Interviewer: The target is the ribosomal silencing factor RsfS from a Lentisphaerota bacterium: MRLWNPRRFAAGNPAGRKGATIKPAVLLKKMRAALADRKAEDMLAFDVRRVSDITDYVLLASAGSTPHLRALTEEMERVLEEQGVRQYRISGEPSTGWVVVDCLDVVAHLMLEDKRKYYALEELWERAPRVR

The starting design is a 92-residue minibinder: MSFDEEFEKNFEKYPEEQKEYAKKIKGLSEEELREKLKEFLVEKMPDFEEGSIEFLLERIIEIFEAVKSGKAEKFDSSLFKSEFNKEILEVL

The two are predicted to dock like this:
Amino acid sequence: MRLWNPRRFAAGNPAGRKGATIKPAVLLKKMRAALADRKAEDMLAFDVRRVSDITDYVLLASAGSTPHLRALTEEMERVLEEQGVRQYRISGEPSTGWVVVDCLDVVAHLMLEDKRKYYALEELWERAPRVR
Amino acid sequence: MSFDEEFEKNFEKYPEEQKEYAKKIKGLSEEELREKLKEFLVEKMPDFEEGSIEFLLERIIEIFEAVKSGKAEKFDSSLFKSEFNKEILEVL
Repeated sequence: MRLWNPRRFAAGNPAGRKGATIKPAVLLKKMRAALADRKAEDMLAFDVRRVSDITDYVLLASAGSTPHLRALTEEMERVLEEQGVRQYRISGEPSTGWVVVDCLDVVAHLMLEDKRKYYALEELWERAPRVR
Repeated sequence: MSFDEEFEKNFEKYPEEQKEYAKKIKGLSEEELREKLKEFLVEKMPDFEEGSIEFLLERIIEIFEAVKSGKAEKFDSSLFKSEFNKEILEVL
């Protein structure tokens, strides 16, 4: 049994919000563009809707240093706020070399290059289509 | 088709080196799999917060449950390329 996504099931309409809730594919596109502008490396995005109940999209990006990883993390916070995404959680710390940005419908993994290679998270999603 | 029949159909198609892991996965409940994997991930990732560990755990459980229920036509051999993912299988 999978955890419910309250935004998908319980509310139907987030009545307290002005304007439309951003679609996950559009949010993913904005997150990818922002990471690219900040020089993130080895970016991969997966459409996991047909293979997973956890989320709709998984985004992987590498950072060259801890300060770079921190900057990428801050940029993700900025994008989420700009797009009105109210339910998200950032787990991990740049000092550990791995930060997870969980936006429910999109989960981004920001990692130092050595962590990215060791954990090879893309292997967990190999059967999912890549997002161009 | 029952879950056992779905599992057996795909099992016959697995490469030999993967069949032993598939049998082990089939023989464990979801709760048993979670317990073994959680212990491993916590030990392996002492500097990561629970949220990061839980995301990986849930995905690995999804993969293993797909094997158990016959929704995975084969173990994807790429799951076992990295040293980390090979260690995951060795937990079983």

How does it sit?

Designer: Helix 4 supplies F55, L56, R59, E62 and I63, which meet the target's sheet, its V51–I54 loop and its L124 and W125. Binder M45 and F48 rest on target W98, and helix 5 lies by target Y118, Y119 and E123. Every structure and binding effect here is computed, not measured.

Interviewer: Each round builds on the best design so far, the reference. How does A22V/F55L fare?

Designer: Better, by prediction, so it becomes the reference. Leucine 55 keeps target V107 and trades I54, H109 and W125 for R7 and D102. V22 makes no lasting contact, though neither change is tested alone.

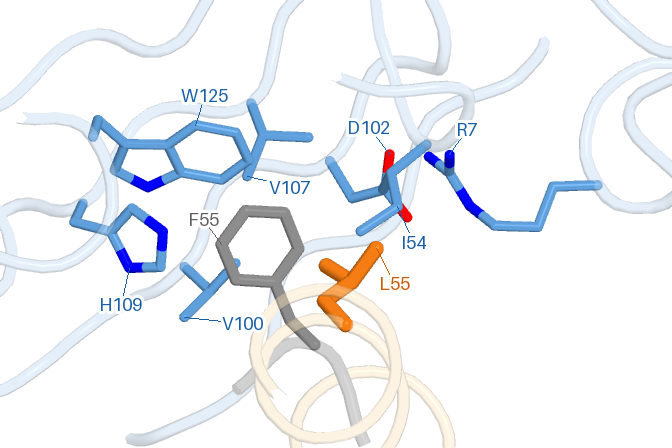
F55L near target R7, D102 and V107, with the old side chain gray, the new orange and target residues blue. Each close-up shows one of several predicted models, with close polar atoms joined by dashes; the description keeps to bonds found in a majority of the models.

Interviewer: What is the effect of S78H/F84M?

Designer: Negative, in the prediction. Histidine loses serine's hydrogen bonds to target E123 and E126. Methionine stays against target Y118 and Y119 and adds a backbone hydrogen bond, apparently too little compensation.

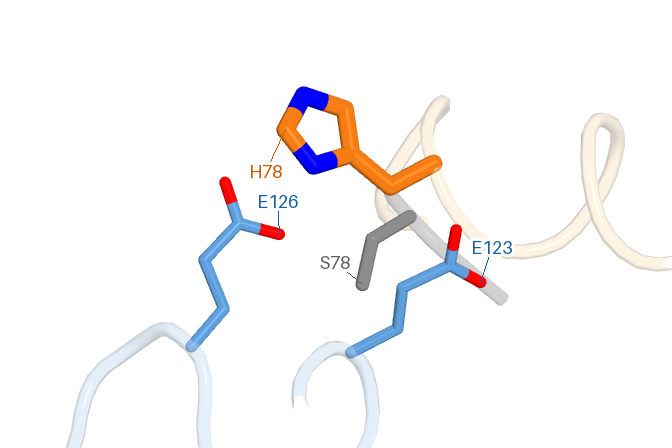
S78H beside target E123 and E126.

Interviewer: Does K44F/E49L bind more tightly or more loosely?

Designer: More loosely, as modelled. Leucine 49 reaches target W98 but gives up a salt bridge to R89 and contact with S91, which may be the cost. Position 44 only grazes the target either way.

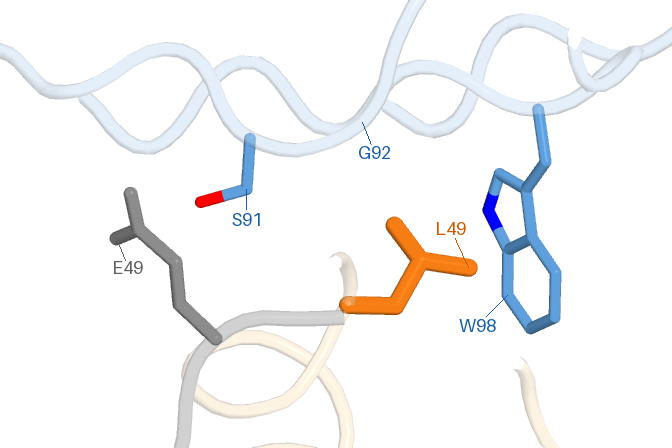
E49L near target S91, G92 and W98, with the old binder laid onto the new pose.

Interviewer: Would E62P/D76E disrupt binding?

Designer: Yes, it is predicted to weaken. Proline loses glutamate's hydrogen bonds to target S52 and the D53 backbone, and can strain a helix. That probably outweighs E76's new salt bridge to target R127.

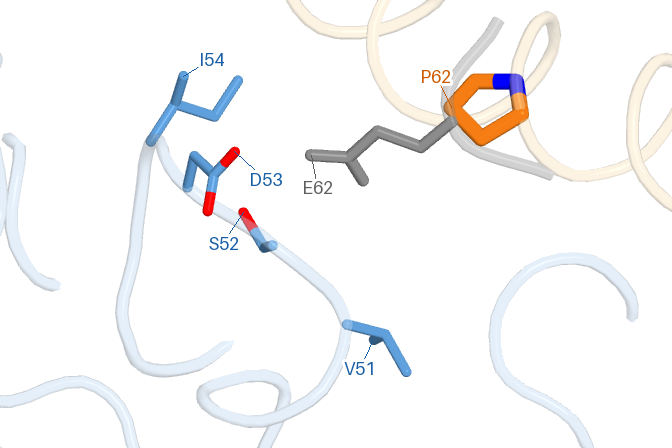
E62P beside target V51 through I54.

Interviewer: How does R59K/S78R compare?

Designer: It is predicted to fare far worse. Arginine 59 bonds to the backbones of target V51 and L124, a span suited to its forked tip. Lysine only touches target W125. R78 pairs with target E126 but leaves E123.

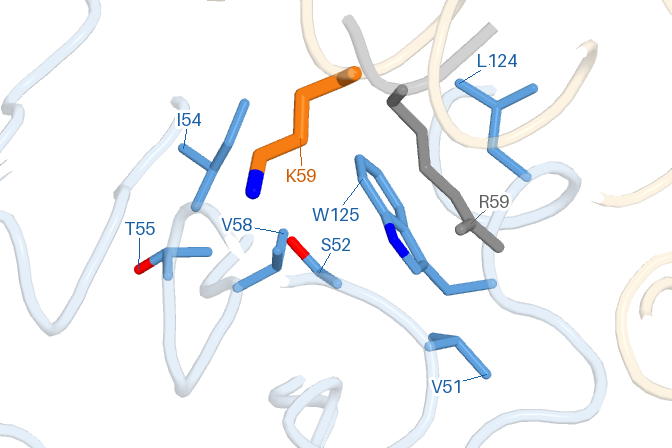
R59K among target V51, L124 and W125.

Interviewer: What does M45S/S52N do?

Designer: Its computed effect is neutral, so the reference stays. Serine 45 swaps packing on target W98 for a hydrogen bond to Y119, while asparagine 52 adds contact with target W98 and V100. Loss and gain may cancel.

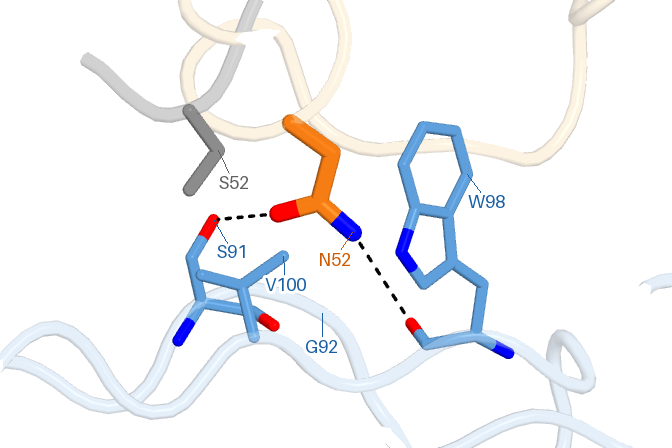
Binder S52N near target S91, W98 and V100.

Interviewer: Is K44L/L56N/D76P tighter or looser?

Designer: Far looser, by prediction, with no reliable placement to read contacts from. Putting polar asparagine where leucine met target W98 is a plausible cause, but any of the three could contribute.

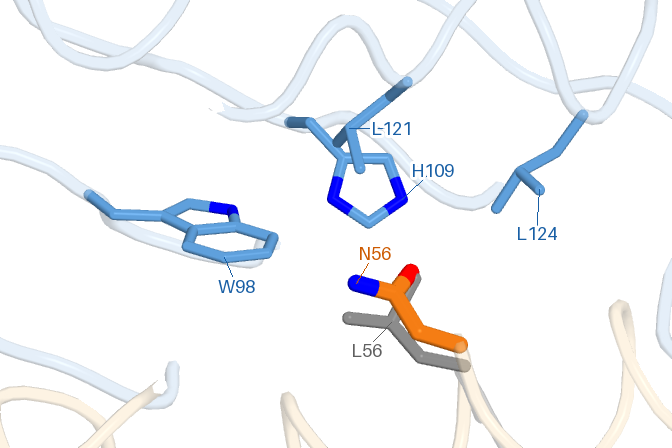
L56N with target W98, H109, L121 and L124.

Interviewer: Would L79F/N85W disrupt binding?

Designer: No, predicted binding improves, and both carry forward. Tryptophan replaces a hydrogen bond to target E123 with packing on E123 and L124, plus a bond to the Y119 backbone. Phenylalanine reaches target R127. The larger rings seem to cover more surface.

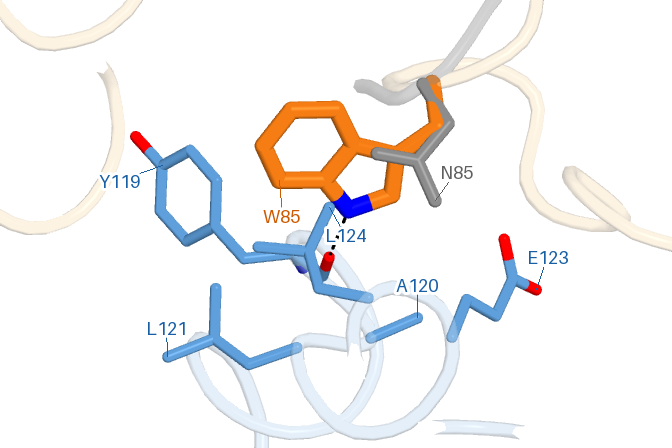
N85W beside target Y119, E123 and L124.

Interviewer: How does D47K/R59A/K81P fare?

Designer: Far worse, in the prediction. K47 meets target T96, but alanine cannot make arginine's two backbone bonds, and position 81, now proline, loses its backbone bond to target E123.

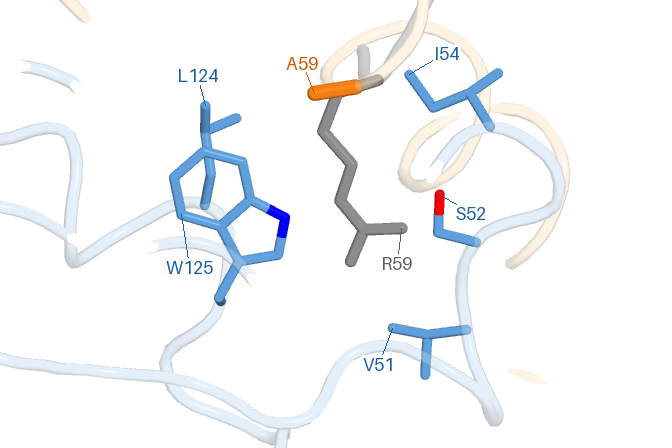
R59A among target V51, L124 and W125.

Interviewer: And the effect of K74E/F80K?

Designer: Neutral, as computed, and neither is kept. Position 74 loses a backbone bond to target R127, while F80 only brushed the target anyway. These loop positions appear tolerant.

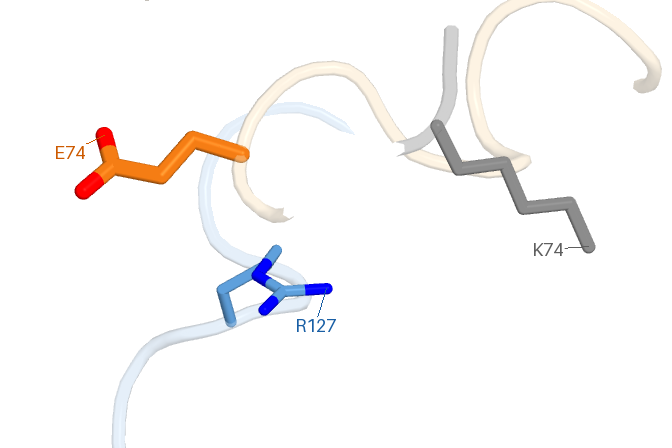
K74E near target R127, with the old binder laid onto the new pose.

Interviewer: Does E62Y/F84L hold more tightly or more loosely?

Designer: The prediction is much looser. Tyrosine merely skims target V51, abandoning glutamate's bonds to that loop. Leucine keeps target Y119 but loses Y118, so two sites thin out together.

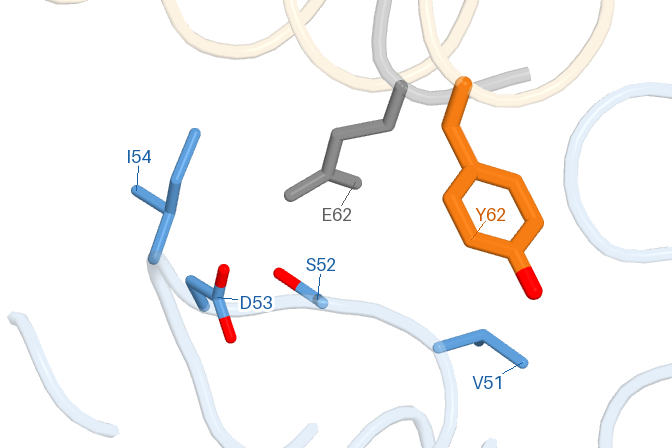
E62Y beside target V51 through I54.

Interviewer: Would L55Y/E62P/F84H disturb binding?

Designer: Yes, severely, according to the prediction. All three positions touch the target in the reference, but this variant finds no dependable pose, so the loss cannot be apportioned.

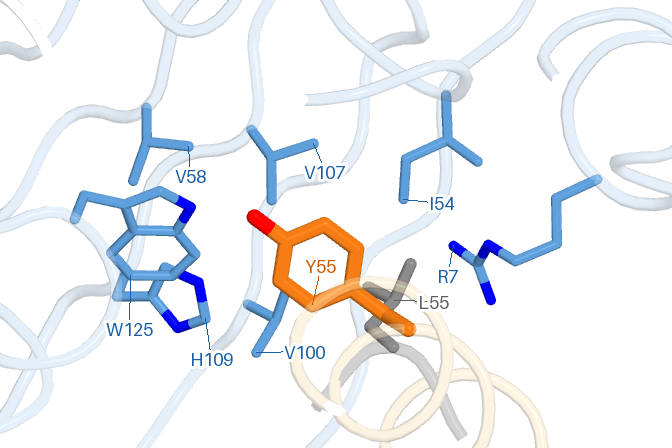
L55Y near target R7, I54 and V107.

Interviewer: How does R59L/E62I compare?

Designer: Far worse, as modelled. Both new side chains lean on target I54, but neither can form hydrogen bonds. Hydrophobic contact seems a poor substitute beside exposed backbone groups.

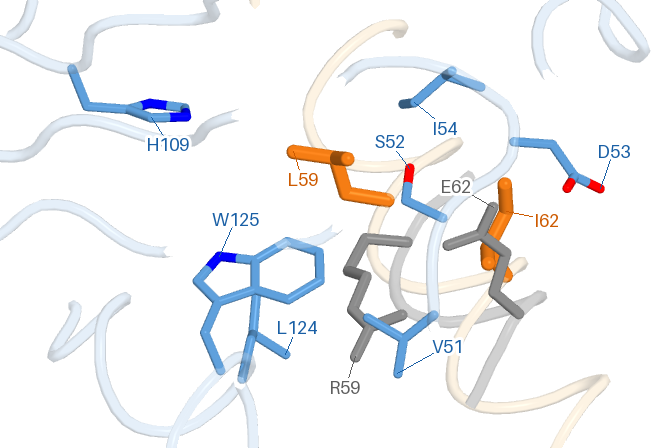
R59L and E62I near target V51 through I54, L124 and W125.

Interviewer: What effect does M45V/R59K have?

Designer: A strongly negative one, by prediction. Valine still touches target W98 and Y119, and lysine L124 and W125. But arginine's backbone bonds vanish, the binder shifts, and its E62 lets go of its bond to target S52. Positive charge alone seems insufficient.

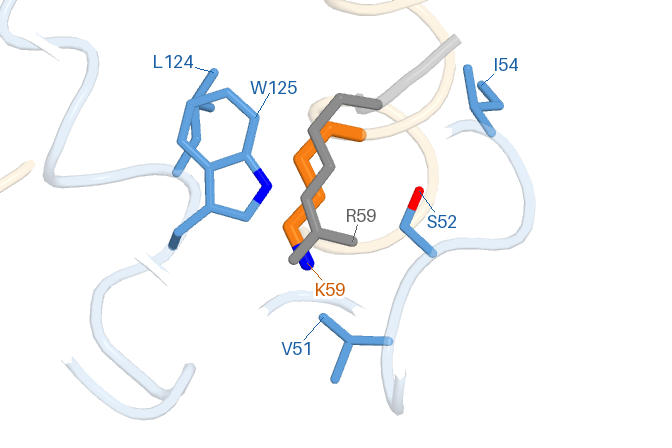
R59K near target V51, S52, L124 and W125.

Interviewer: Is E62F/K74I tighter or looser?

Designer: Looser, in the model. Phenylalanine rests on target V51 without glutamate's hydrogen bonds, and I74 leaves target R127. Since losing that R127 bond was tolerated earlier, position 62 is the likelier cause.

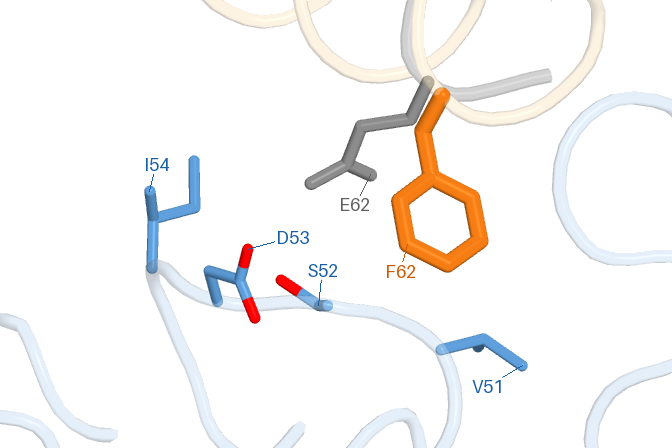
E62F beside target V51 through I54.

Interviewer: Would L56I/E62P disrupt binding?

Designer: Yes, weaker binding is predicted. Isoleucine keeps target L121 but loses W98, and proline again loses hold of the target's loop.

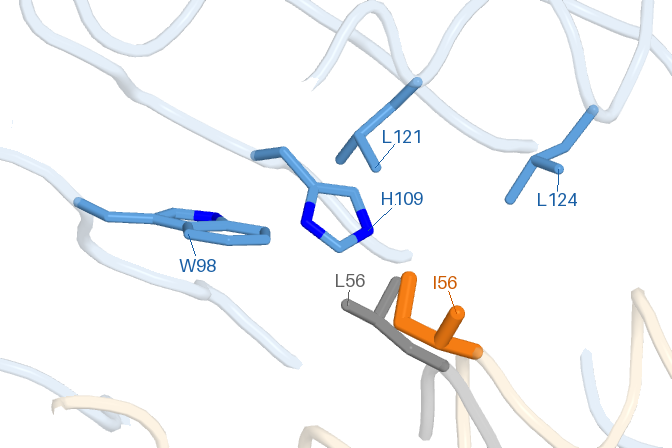
L56I near target W98 and L121.

Interviewer: How does F48Y/F84Y fare?

Designer: Worse, as computed. The rings still meet target W98, Y118 and Y119, so the contacts don't explain it. Partly burying unpaired hydroxyls is one possibility.

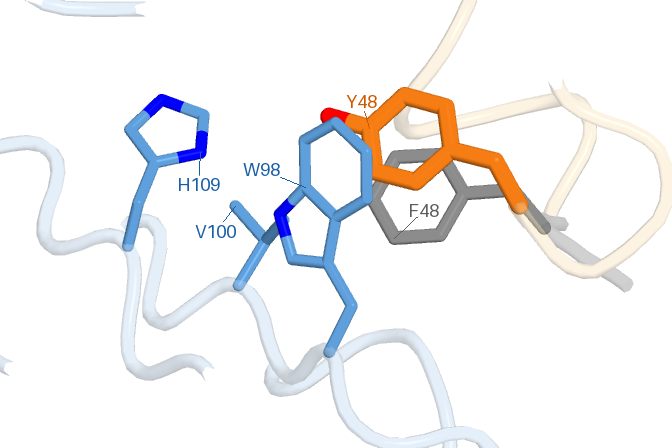
F48Y near target W98, V100 and H109.

Interviewer: What is the effect of I25L/F48L/E73D?

Designer: Positive, by prediction, making this the reference. Leucine 48 stays on target W98, L25 has no stable contact, and D73 just brushes target R127. A new salt bridge from binder D47 to target K115 may help, but no single change can claim the gain.

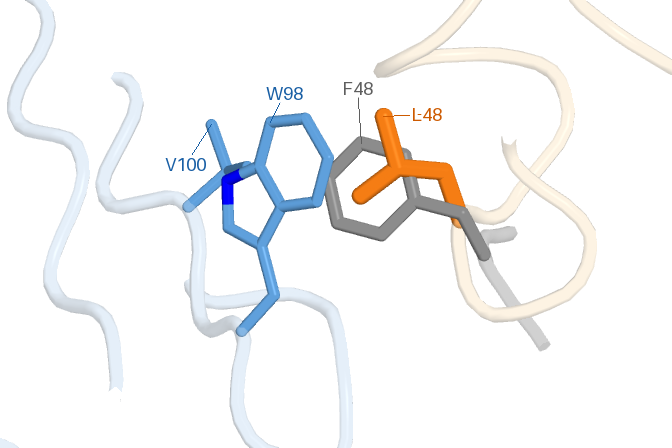
F48L near target W98 and V100.

Interviewer: Which design is best overall?

Designer: That one, carrying A22V/I25L/F48L/F55L/E73D/L79F/N85W. It is predicted to bind far better than the start, with a confidently modelled interface: MSFDEEFEKNFEKYPEEQKEYVKKLKGLSEEELREKLKEFLVEKMPDLEEGSIELLLERIIEIFEAVKSGKADKFDSSFFKSEFWKEILEVL

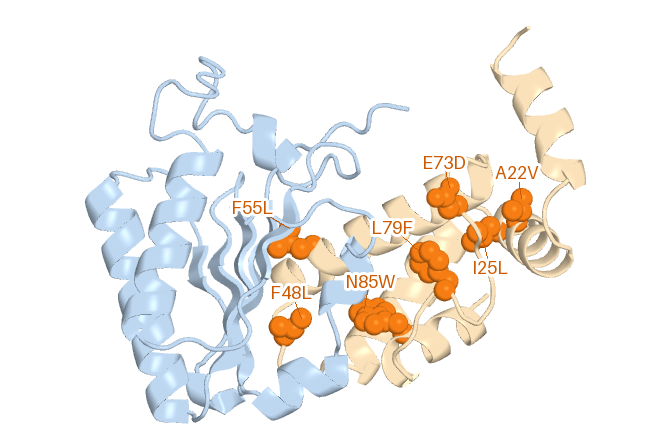
The final complex, with the target pale blue, the binder pale orange and changed side chains as orange spheres.

Interviewer: What does this target want from a binder?

Designer: The predictions favor a polar pair on helix 4: R59 bonding to the backbones of target V51 and L124, and E62 bonding to target S52 and D53, despite the latter's like charge. Every variant replacing either does worse, though always alongside another change.

Around that pair they favor hydrophobic packing: binder M45, L48 and L56 on target W98, L55 by target R7 and D102, F84 on target Y118 and Y119, and W85 across target E123 and L124. Acidic side chains at binder 47 and 49 appear to suit the rim.

They argue against lysine or nonpolar side chains at 59, proline or bulky hydrophobes at 62 and, less certainly, asparagine at 56 or tyrosines at 48 and 84 together.